Designing a nanobody against a gamma-butyrobetaine hydroxylase-like domain

The target is a gamma-butyrobetaine hydroxylase-like N-terminal domain-containing protein from Planctomycetota.

Target sequence: MSPQPAGLSLPSPDRLQIDWSDGMRRQYPIKQLREACPCATCREKHSQPAKPADLRSLKILTNEELQPLRIVKMQPLGNYAYNIAFSDGHDTGIFTLELLRELGEQVAS

Starting nanobody, numbered sequentially like the target: QVQLVESGGGLVQAGGSLRLSCAASGFTGKVWRMEWYRQAPGKEREGVAYIYDGGHGTRYADSVKGRFTISRDNAKNTVYLQMNSLKPEDTAVYYCNVMSISVETGLNWYWGQGTQVTVSA

The two are predicted to dock like this:
Amino acid sequence: MSPQPAGLSLPSPDRLQIDWSDGMRRQYPIKQLREACPCATCREKHSQPAKPADLRSLKILTNEELQPLRIVKMQPLGNYAYNIAFSDGHDTGIFTLELLRELGEQVAS
Amino acid sequence: QVQLVESGGGLVQAGGSLRLSCAASGFTGKVWRMEWYRQAPGKEREGVAYIYDGGHGTRYADSVKGRFTISRDNAKNTVYLQMNSLKPEDTAVYYCNVMSISVETGLNWYWGQGTQVTVSA
């Protein structure tokens, strides 16, 4: 059986943590997740940009460029992936559980 | 529908106190983290305090340590900000920011509409 997420948390403003059913704990710098987004590049190559981020979020990014990048939504897709949206308006990233087990850093419990 | 309702703002003289509340409703997941931000006129929005669920602790901006206390009532899904020894520099719109999380529903952040705090000299 493939390991499944058993816990989700934000230990700091710039880090996601996933606790896995096999006991592994991984932390992900949110910037790393954004840079590793698997679907955003393909969509940018083939189509117009995803619909513009909320104009309020674009204005917020201008005023808050000194703020860390954040996850604004993380939605499960079946039992195999999460759709992760970021504070810079990027909302098309589909991160499989397999990818999430490879990214980030294993941390001690 | 998820809703965040902020209250408790107002006008107060320097040295006074206010207690802000942010009541969250409509969540189906665990409310893991609750935050207060503020934005003064002409300034960038800044984090003020945040609190984790169940004993994971609190954090404060240096500018408010010792004067502000964040707390939560999990039965009501409500976060509070007790603001003591208020200074004119604390004048700002205060925003509640709440994160719900569960393995089944994922991670979602929600913002309140803001409540004005004005501290007169």

Every structure and outcome here is a computed prediction, not an experimental result.

Candidate 1. In the starting binder's CDR3 loop, Ile101 packs against target Leu8 and Ser9, while Gly106 grazes target Leu8, Met74 and Pro76. Leu107 contacts target Leu10 and Met74, sharing a backbone hydrogen bond with the latter. Would you expect p.Ile101Leu/p.Gly106Tyr/p.Leu107Met to loosen the binder's hold? Result: Yes, the predicted hold loosens greatly. No reliable pose emerges, so the cause is uncertain, though a tyrosine ring may not fit where glycine sat. The starting design remains the incumbent, the best so far.

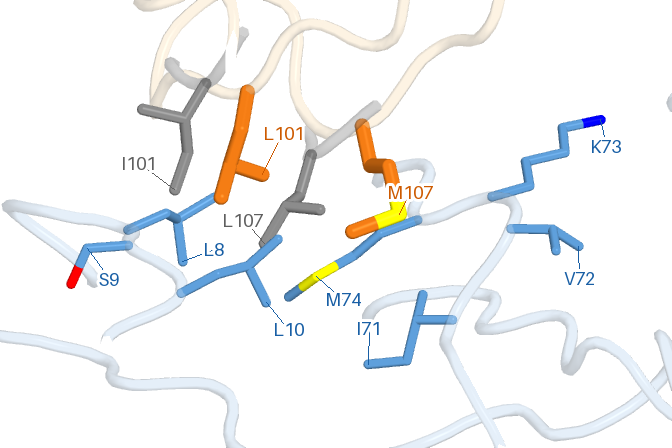
Mutations p.Leu107Met/p.Ile101Leu near target Leu8, Ser9, Leu10 and Met74, with old side chains gray, new ones orange and target residues blue. Dashes in these pictures mark polar contacts in a single prediction; the discussion ignores those that don't recur across predictions.

Candidate 2. Binder Val103, also in CDR3, rests on target Pro5, Ala6 and Gly7, and Leu107 on target Leu10 and Met74. Does p.Val103Ile/p.Leu107Ile damage the interface? Result: No, it likely benefits binding, and this becomes the incumbent. Ile103 additionally reaches target Leu8, while Ile107 trades target Leu10 for Ile71 and keeps both packing and hydrogen bond with Met74. The pose shifts, and binder Tyr52 replaces Arg33 against target Pro13. The isoleucines may fit these nonpolar surfaces more closely, but their contributions cannot be separated.

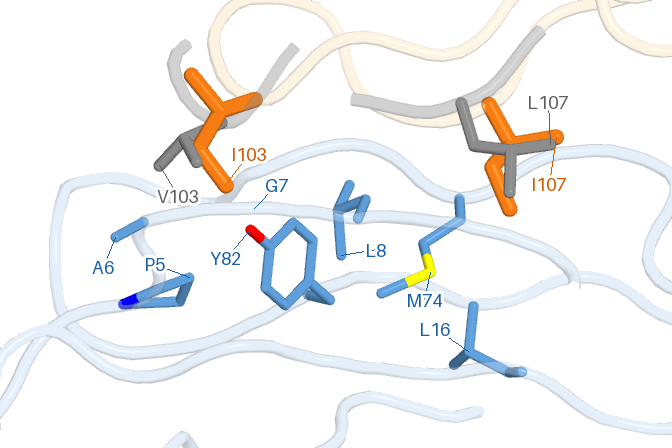
Mutations p.Val103Ile/p.Leu107Ile with target Pro5 through Leu8 and Met74.

Candidate 3. The binder's framework Ala49 has no lasting contact, CDR2 Tyr52 lies against target Pro13, and CDR3 Asn108 hydrogen-bonds to target Gln75. Does p.Ala49Phe/p.Tyr52Phe/p.Asn108Gln help or harm? Result: It harms predicted binding severely, and the incumbent stays. Phe49 remains away from the target, Phe52 only brushes target Leu10, and Gln108 only brushes target Val72. In a shifted pose, binder Glu44 meets target Asn63, which probably cannot make up for the lost contacts.

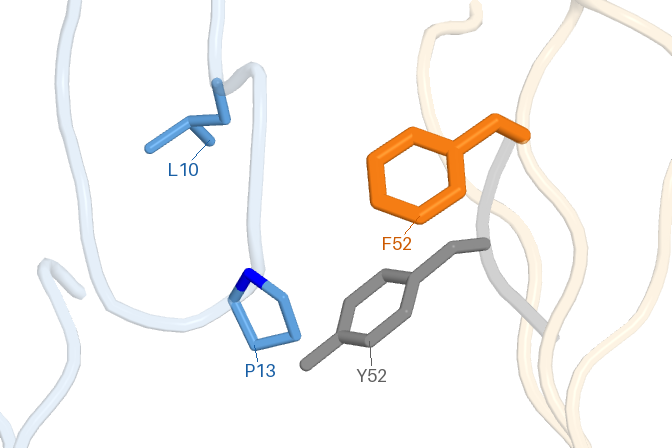
Mutation p.Tyr52Phe beside target Leu10 and Pro13.

Candidate 4. Binder Tyr52 still sits on target Pro13. In CDR3, Glu104 skims target Pro76, and Thr105 skims target Met74, Gln75 and Pro76. Does p.Tyr52His/p.Glu104Ile/p.Thr105Val improve binding, or is it a liability? Result: It improves predicted binding, and all three mutations carry forward. His52 hydrogen-bonds to the backbone of target Leu10 and packs against Leu10, Ser12 and Pro13, where binder His56 joins it. Ile104 and Val105 remain marginal. Histidine's compact polar ring plausibly suits this loop's exposed backbone, although no candidate tests it alone.

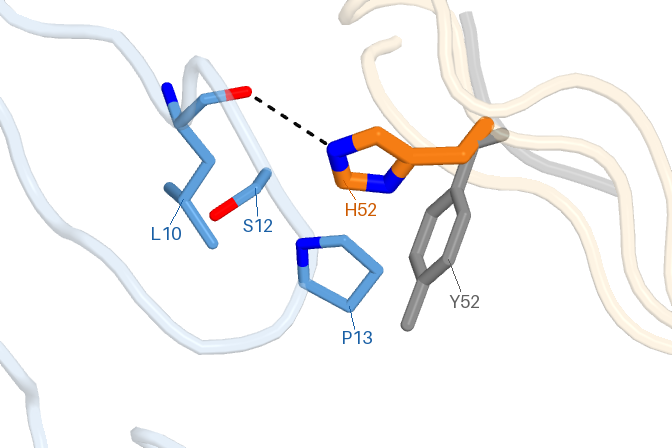
Mutation p.Tyr52His beside target Leu10, Ser12 and Pro13.

Candidate 5. Binder Met99, in CDR3, leans on target Leu10, and Asn108 hydrogen-bonds to target Gln75. Is it true, as a colleague might think, that p.Met99His/p.Asn108Trp binds more poorly than the incumbent? Result: Yes, the prediction sides with the colleague, and neither mutation is kept. His99 retains target Leu10 and hydrogen-bonds to the Ile71 backbone, while Trp108 lies on target Lys73 and Gln75. Binder Arg33, Ile107 and Trp109 also gain contacts. However, binder His52 loses target Pro13, and His56 loses target Pro11 and Ser12. That weakened CDR2 grip may outweigh the gains.

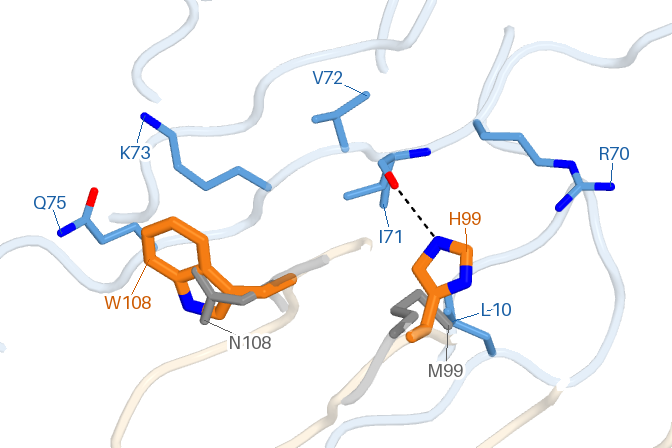
Mutations p.Asn108Trp/p.Met99His with target Leu10, Ile71, Lys73 and Gln75.

Candidate 6. Binder Thr28, in CDR1, has no regular contact, while Met99 and Asn108 meet target Leu10 and Gln75. Is p.Thr28Ser/p.Met99His/p.Asn108Trp harmful or helpful to the complex? Result: Harmful in the prediction, so the incumbent stands. Ser28 stays off the interface, and His99 and Trp108 behave as before. Despite gains at binder Arg45, Tyr50 and Ile107, the same CDR2 contacts disappear, suggesting that the repeated pair is responsible.

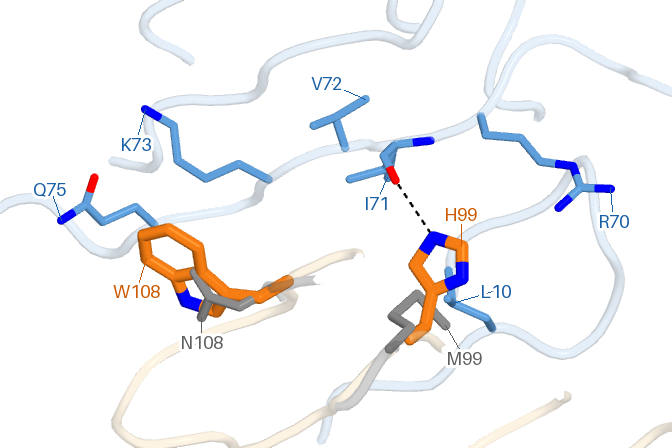
Mutations p.Asn108Trp/p.Met99His near target Leu10, Ile71, Lys73 and Gln75.

Candidate 7. Binder Tyr50, in CDR2, grazes target Pro13, Ile103 covers target Pro5 through Leu8, and Gly106 lies lightly against target Leu8, Met74 and Pro76. Would you expect p.Tyr50Phe/p.Ile103Thr/p.Gly106Asn to loosen the hold? Result: Yes, the modelled hold loosens sharply, and the candidate is dropped. With no dependable pose, explanations are tentative: threonine offers less nonpolar surface, and asparagine may crowd the glycine site.

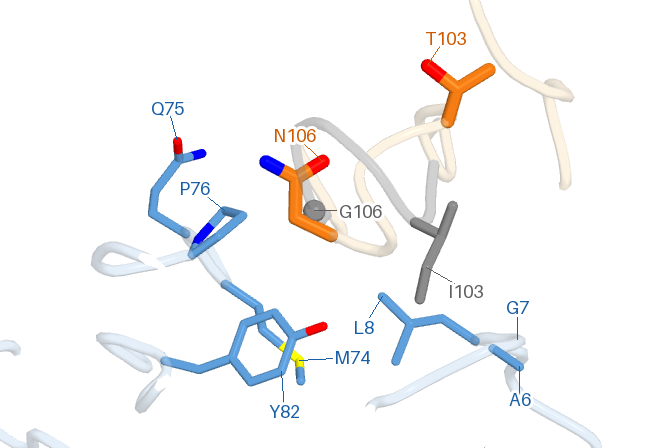
Mutations p.Ile103Thr/p.Gly106Asn laid onto the earlier pose, near target Ala6, Leu8, Met74 and Pro76.

Candidate 8. The binder's framework Gly47 has no lasting contact, while Val105 and Gly106 both brush target Met74 and Pro76. Does p.Gly47Arg/p.Val105Ile/p.Gly106Asp damage the interface? Result: Yes, binding likely suffers badly, leaving the incumbent in place. The complex cannot be modelled convincingly. Aspartate would bring bulk and charge to a largely nonpolar patch, though the other mutations could also contribute.

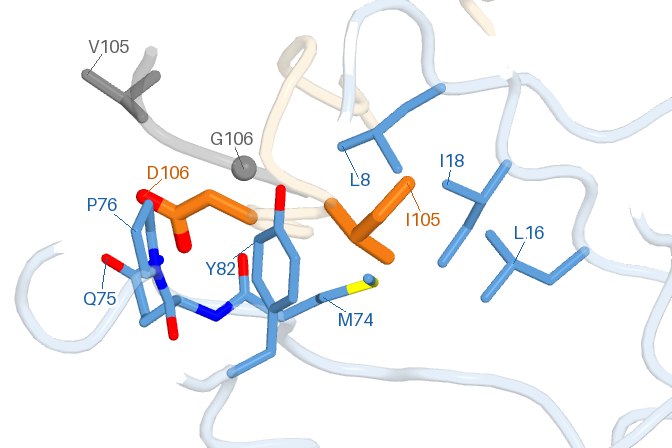
Mutations p.Val105Ile/p.Gly106Asp laid onto the earlier pose, near target Leu8, Met74, Gln75 and Pro76.

Candidate 9. Binder Asp53, in CDR2, has no steady contact, and Ile103 covers target Pro5 through Leu8. CDR3 Trp109 rests on target Arg70 and Val72 and hydrogen-bonds to the Ile71 backbone. Does p.Asp53Ser/p.Ile103Leu/p.Trp109Glu help or harm? Result: It harms predicted binding and is set aside. Ser53 adds no contact, and Leu103 misses target Leu8. Glu109 keeps target Val72 and forms a salt bridge with Arg70, but binder Glu35 loses its own bridge to that arginine, and CDR2 sheds contacts. One charge pair seemingly just replaces another, at the cost of tryptophan's broad surface and hydrogen bond.

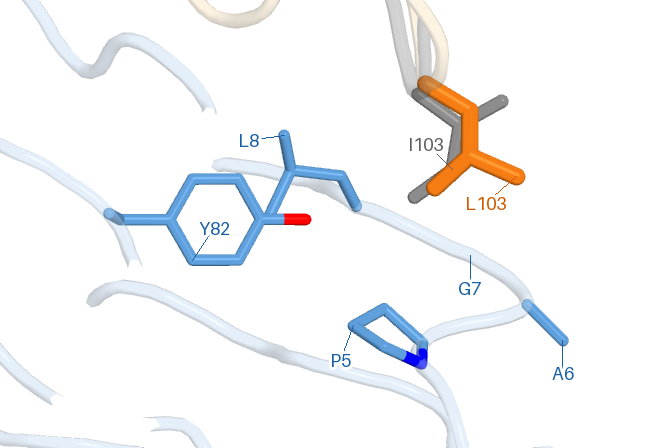
Mutation p.Ile103Leu beside target Pro5, Ala6, Gly7 and Leu8.

Candidate 10. Binder His52 engages target Leu10, Ser12 and Pro13, while Ile107 contacts target Ile71 and Met74. Does p.His52Asp/p.Ile107Leu improve binding, or is it a liability? Result: It is a predicted liability, and the incumbent holds. Leu107 preserves the contacts at its position, whereas Asp52 scarcely reaches target Pro13. Aspartate is therefore the likelier culprit: it has no ring to pack and ordinarily cannot donate a hydrogen bond.

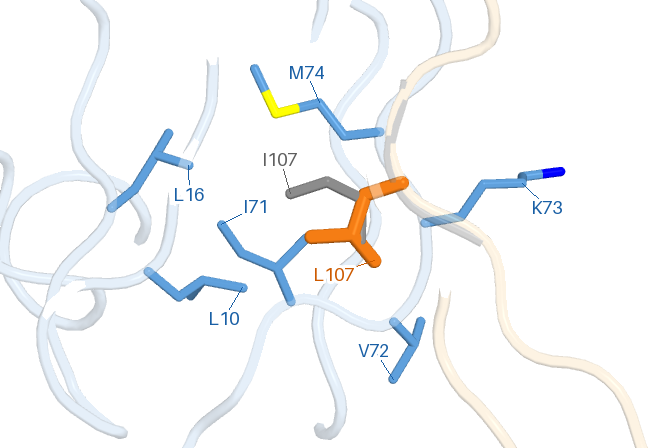
Mutation p.Ile107Leu beside target Ile71 and Met74.

Candidate 11. Binder His52 hydrogen-bonds to the backbone of target Leu10, Val105 skims target Met74 through Pro76, and Asn108 hydrogen-bonds to target Gln75. Is it true that p.His52Asp/p.Val105Arg/p.Asn108Ser binds more poorly than the incumbent? Result: Yes, far more poorly by prediction, so it is discarded. Asp52 and Arg105 make only glancing contacts, and Ser108 makes none that last. Binder Trp32 also loses target Ser9, and His56 its bond to target Pro11. Weakening CDR2 and CDR3 together may explain the large drop.

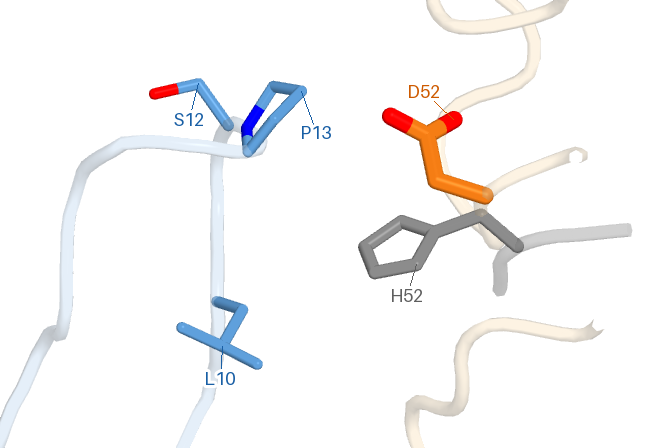
Mutation p.His52Asp beside target Leu10, Ser12 and Pro13.

Candidate 12. Binder Ile101 lies along target Leu8 through Leu10, Ser102 grazes target Leu8, and Asn108 bonds to target Gln75. Is p.Ile101Tyr/p.Ser102Ile/p.Asn108Glu harmful or helpful? Result: Very harmful in the prediction, and the incumbent remains. No trustworthy pose is available to show why, but two bulkier neighbors might disturb how CDR3 fits against the target strand.

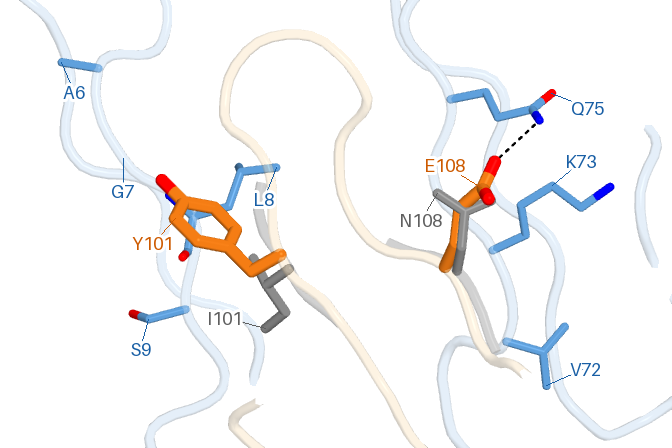
Mutations p.Ile101Tyr/p.Asn108Glu with target Leu8, Ser9, Lys73 and Gln75.

Candidate 13. In the binder's CDR3, Asn97 only brushes target Arg70, and Ser102 target Leu8. Would you expect p.Asn97His/p.Ser102Arg to loosen the hold? Result: Yes, the computed hold loosens drastically, with no credible pose, and neither mutation is kept. Such faint original contacts do not explain the loss; these residues may instead support the loop's shape.

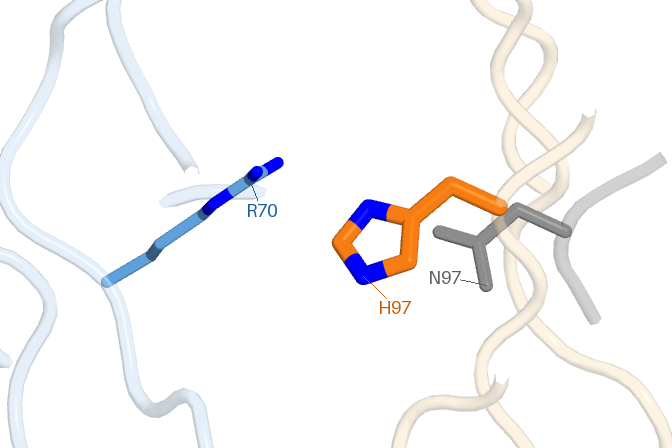
Mutation p.Asn97His beside target Arg70.

Candidate 14. Binder Asn97 skims target Arg70, Ile101 spans target Leu8 through Leu10, and Gly106 grazes target Leu8, Met74 and Pro76. Does p.Asn97Gly/p.Ile101Val/p.Gly106Ala damage the interface? Result: Yes, binding likely suffers greatly, and the incumbent stays. Gly97 loses contact, and the shorter Val101 retains only target Leu8. Ala106 packs against target Met74 and Tyr82, and binder Tyr50 reaches target Leu66. Reduced coverage at 101 may matter, and even alanine might strain a loop shaped around glycine.

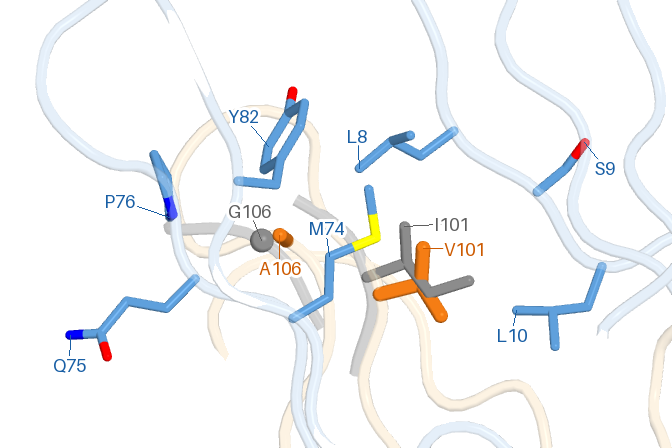
Mutations p.Ile101Val/p.Gly106Ala with target Leu8, Ser9, Leu10, Met74 and Tyr82.

Candidate 15. Binder Ser100, in CDR3, has no steady contact, Ile104 grazes target Pro76, and Asn108 hydrogen-bonds to target Gln75. Does p.Ser100Thr/p.Ile104Val/p.Asn108Trp help or harm? Result: It helps predicted binding and becomes the incumbent. Thr100 and Val104 leave contacts at their positions unchanged, while Trp108 exchanges the hydrogen bond for packing on target Lys73 and Gln75. Binder Ile101 loses target Leu10, and Ile107 loses target Ile71. The indole ring plausibly benefits from lying across two long side chains. This casts suspicion on His99 in candidates 5 and 6, although neither mutation is isolated.

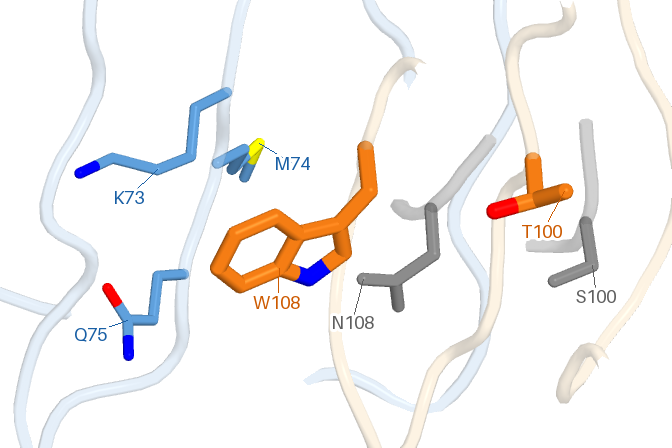
Mutations p.Asn108Trp/p.Ser100Thr with target Lys73, Met74 and Gln75.

Candidate 16. The binder's framework Val48 has no lasting contact, and CDR2 Gly54 brushes target Leu10 and Pro11. Ile107 packs against target Met74 and shares a backbone hydrogen bond with it. Does p.Val48Ile/p.Gly54Ile/p.Ile107Thr improve binding, or is it a liability? Result: It is a major predicted liability and is not adopted. Without a reliable pose, crowding at 54 and reduced nonpolar packing at 107 remain only possibilities.

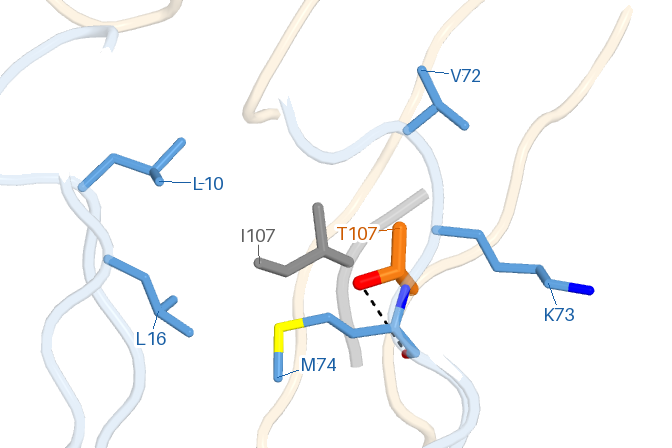
Mutation p.Ile107Thr beside target Leu10, Val72 and Met74.

Candidate 17. Binder Gly47 has no regular contact, and His52 engages target Leu10 and Pro13. Trp109 rests on target Arg70 and Val72 and bonds to the Ile71 backbone. Is it true that p.Gly47Val/p.His52Gln/p.Trp109Tyr binds more poorly than the incumbent? Result: Yes, predicted binding is weaker, and the incumbent stands. Val47 reaches target Gln67. Gln52 keeps the hydrogen bond to target Leu10 but loses its packing, while Tyr109 keeps its packing but bonds to target Arg70 instead of Ile71. Each may do only part of its predecessor's job.

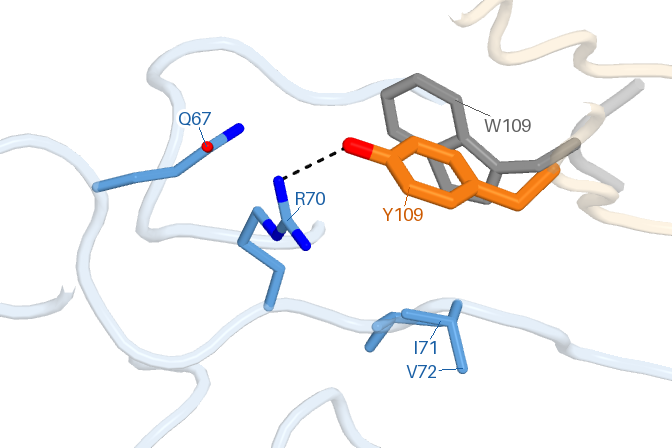
Mutation p.Trp109Tyr beside target Arg70, Ile71 and Val72.

The best design overall is candidate 15: QVQLVESGGGLVQAGGSLRLSCAASGFTGKVWRMEWYRQAPGKEREGVAYIHDGGHGTRYADSVKGRFTISRDNAKNTVYLQMNSLKPEDTAVYYCNVMTISIVVGIWWYWGQGTQVTVSA

Relative to the start, it carries p.Tyr52His/p.Ser100Thr/p.Val103Ile/p.Glu104Val/p.Thr105Val/p.Leu107Ile/p.Asn108Trp. Its predicted binding is far better, with moderate confidence in the modelled interface.

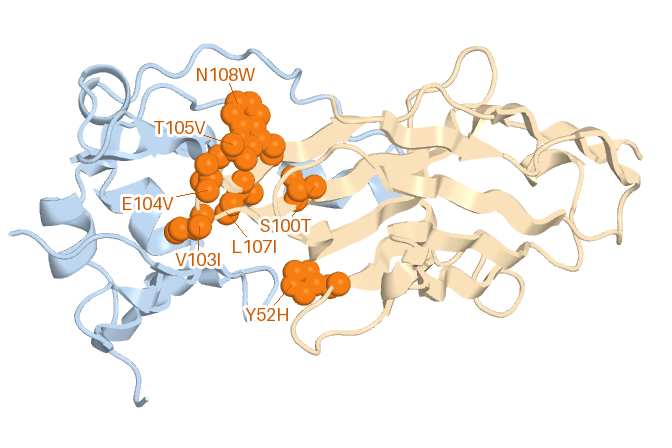
The whole final complex, with the target pale blue, the binder pale orange and side chains that differ from the start shown as orange spheres.

The predictions favor a binder that grips two stretches of this target. Along target Pro5 through Leu10, they favor nonpolar packing from binder Met99, Ile101, Ile103 and Trp32. Around target Leu10 through Pro13, they favor rings that both pack and hydrogen-bond to backbone, as binder His52 and His56 do.

Along target Arg70 through Gln75, they favor an aliphatic residue at binder 107, backbone-bonded to target Met74, followed by tryptophans at 108 and 109. Binder Glu35 and Tyr37 supply a salt bridge and a hydrogen bond to target Arg70, although binder Arg33 leaves a like charge nearby.

Because mutations come in groups, the cautions are inferences. The predictions disfavor replacing binder Gly106, Ile101 or Asn97, enlarging Ser102, putting aspartate at 52 or threonine at 103 or 107, and gaining new contacts at the expense of the CDR2 grip.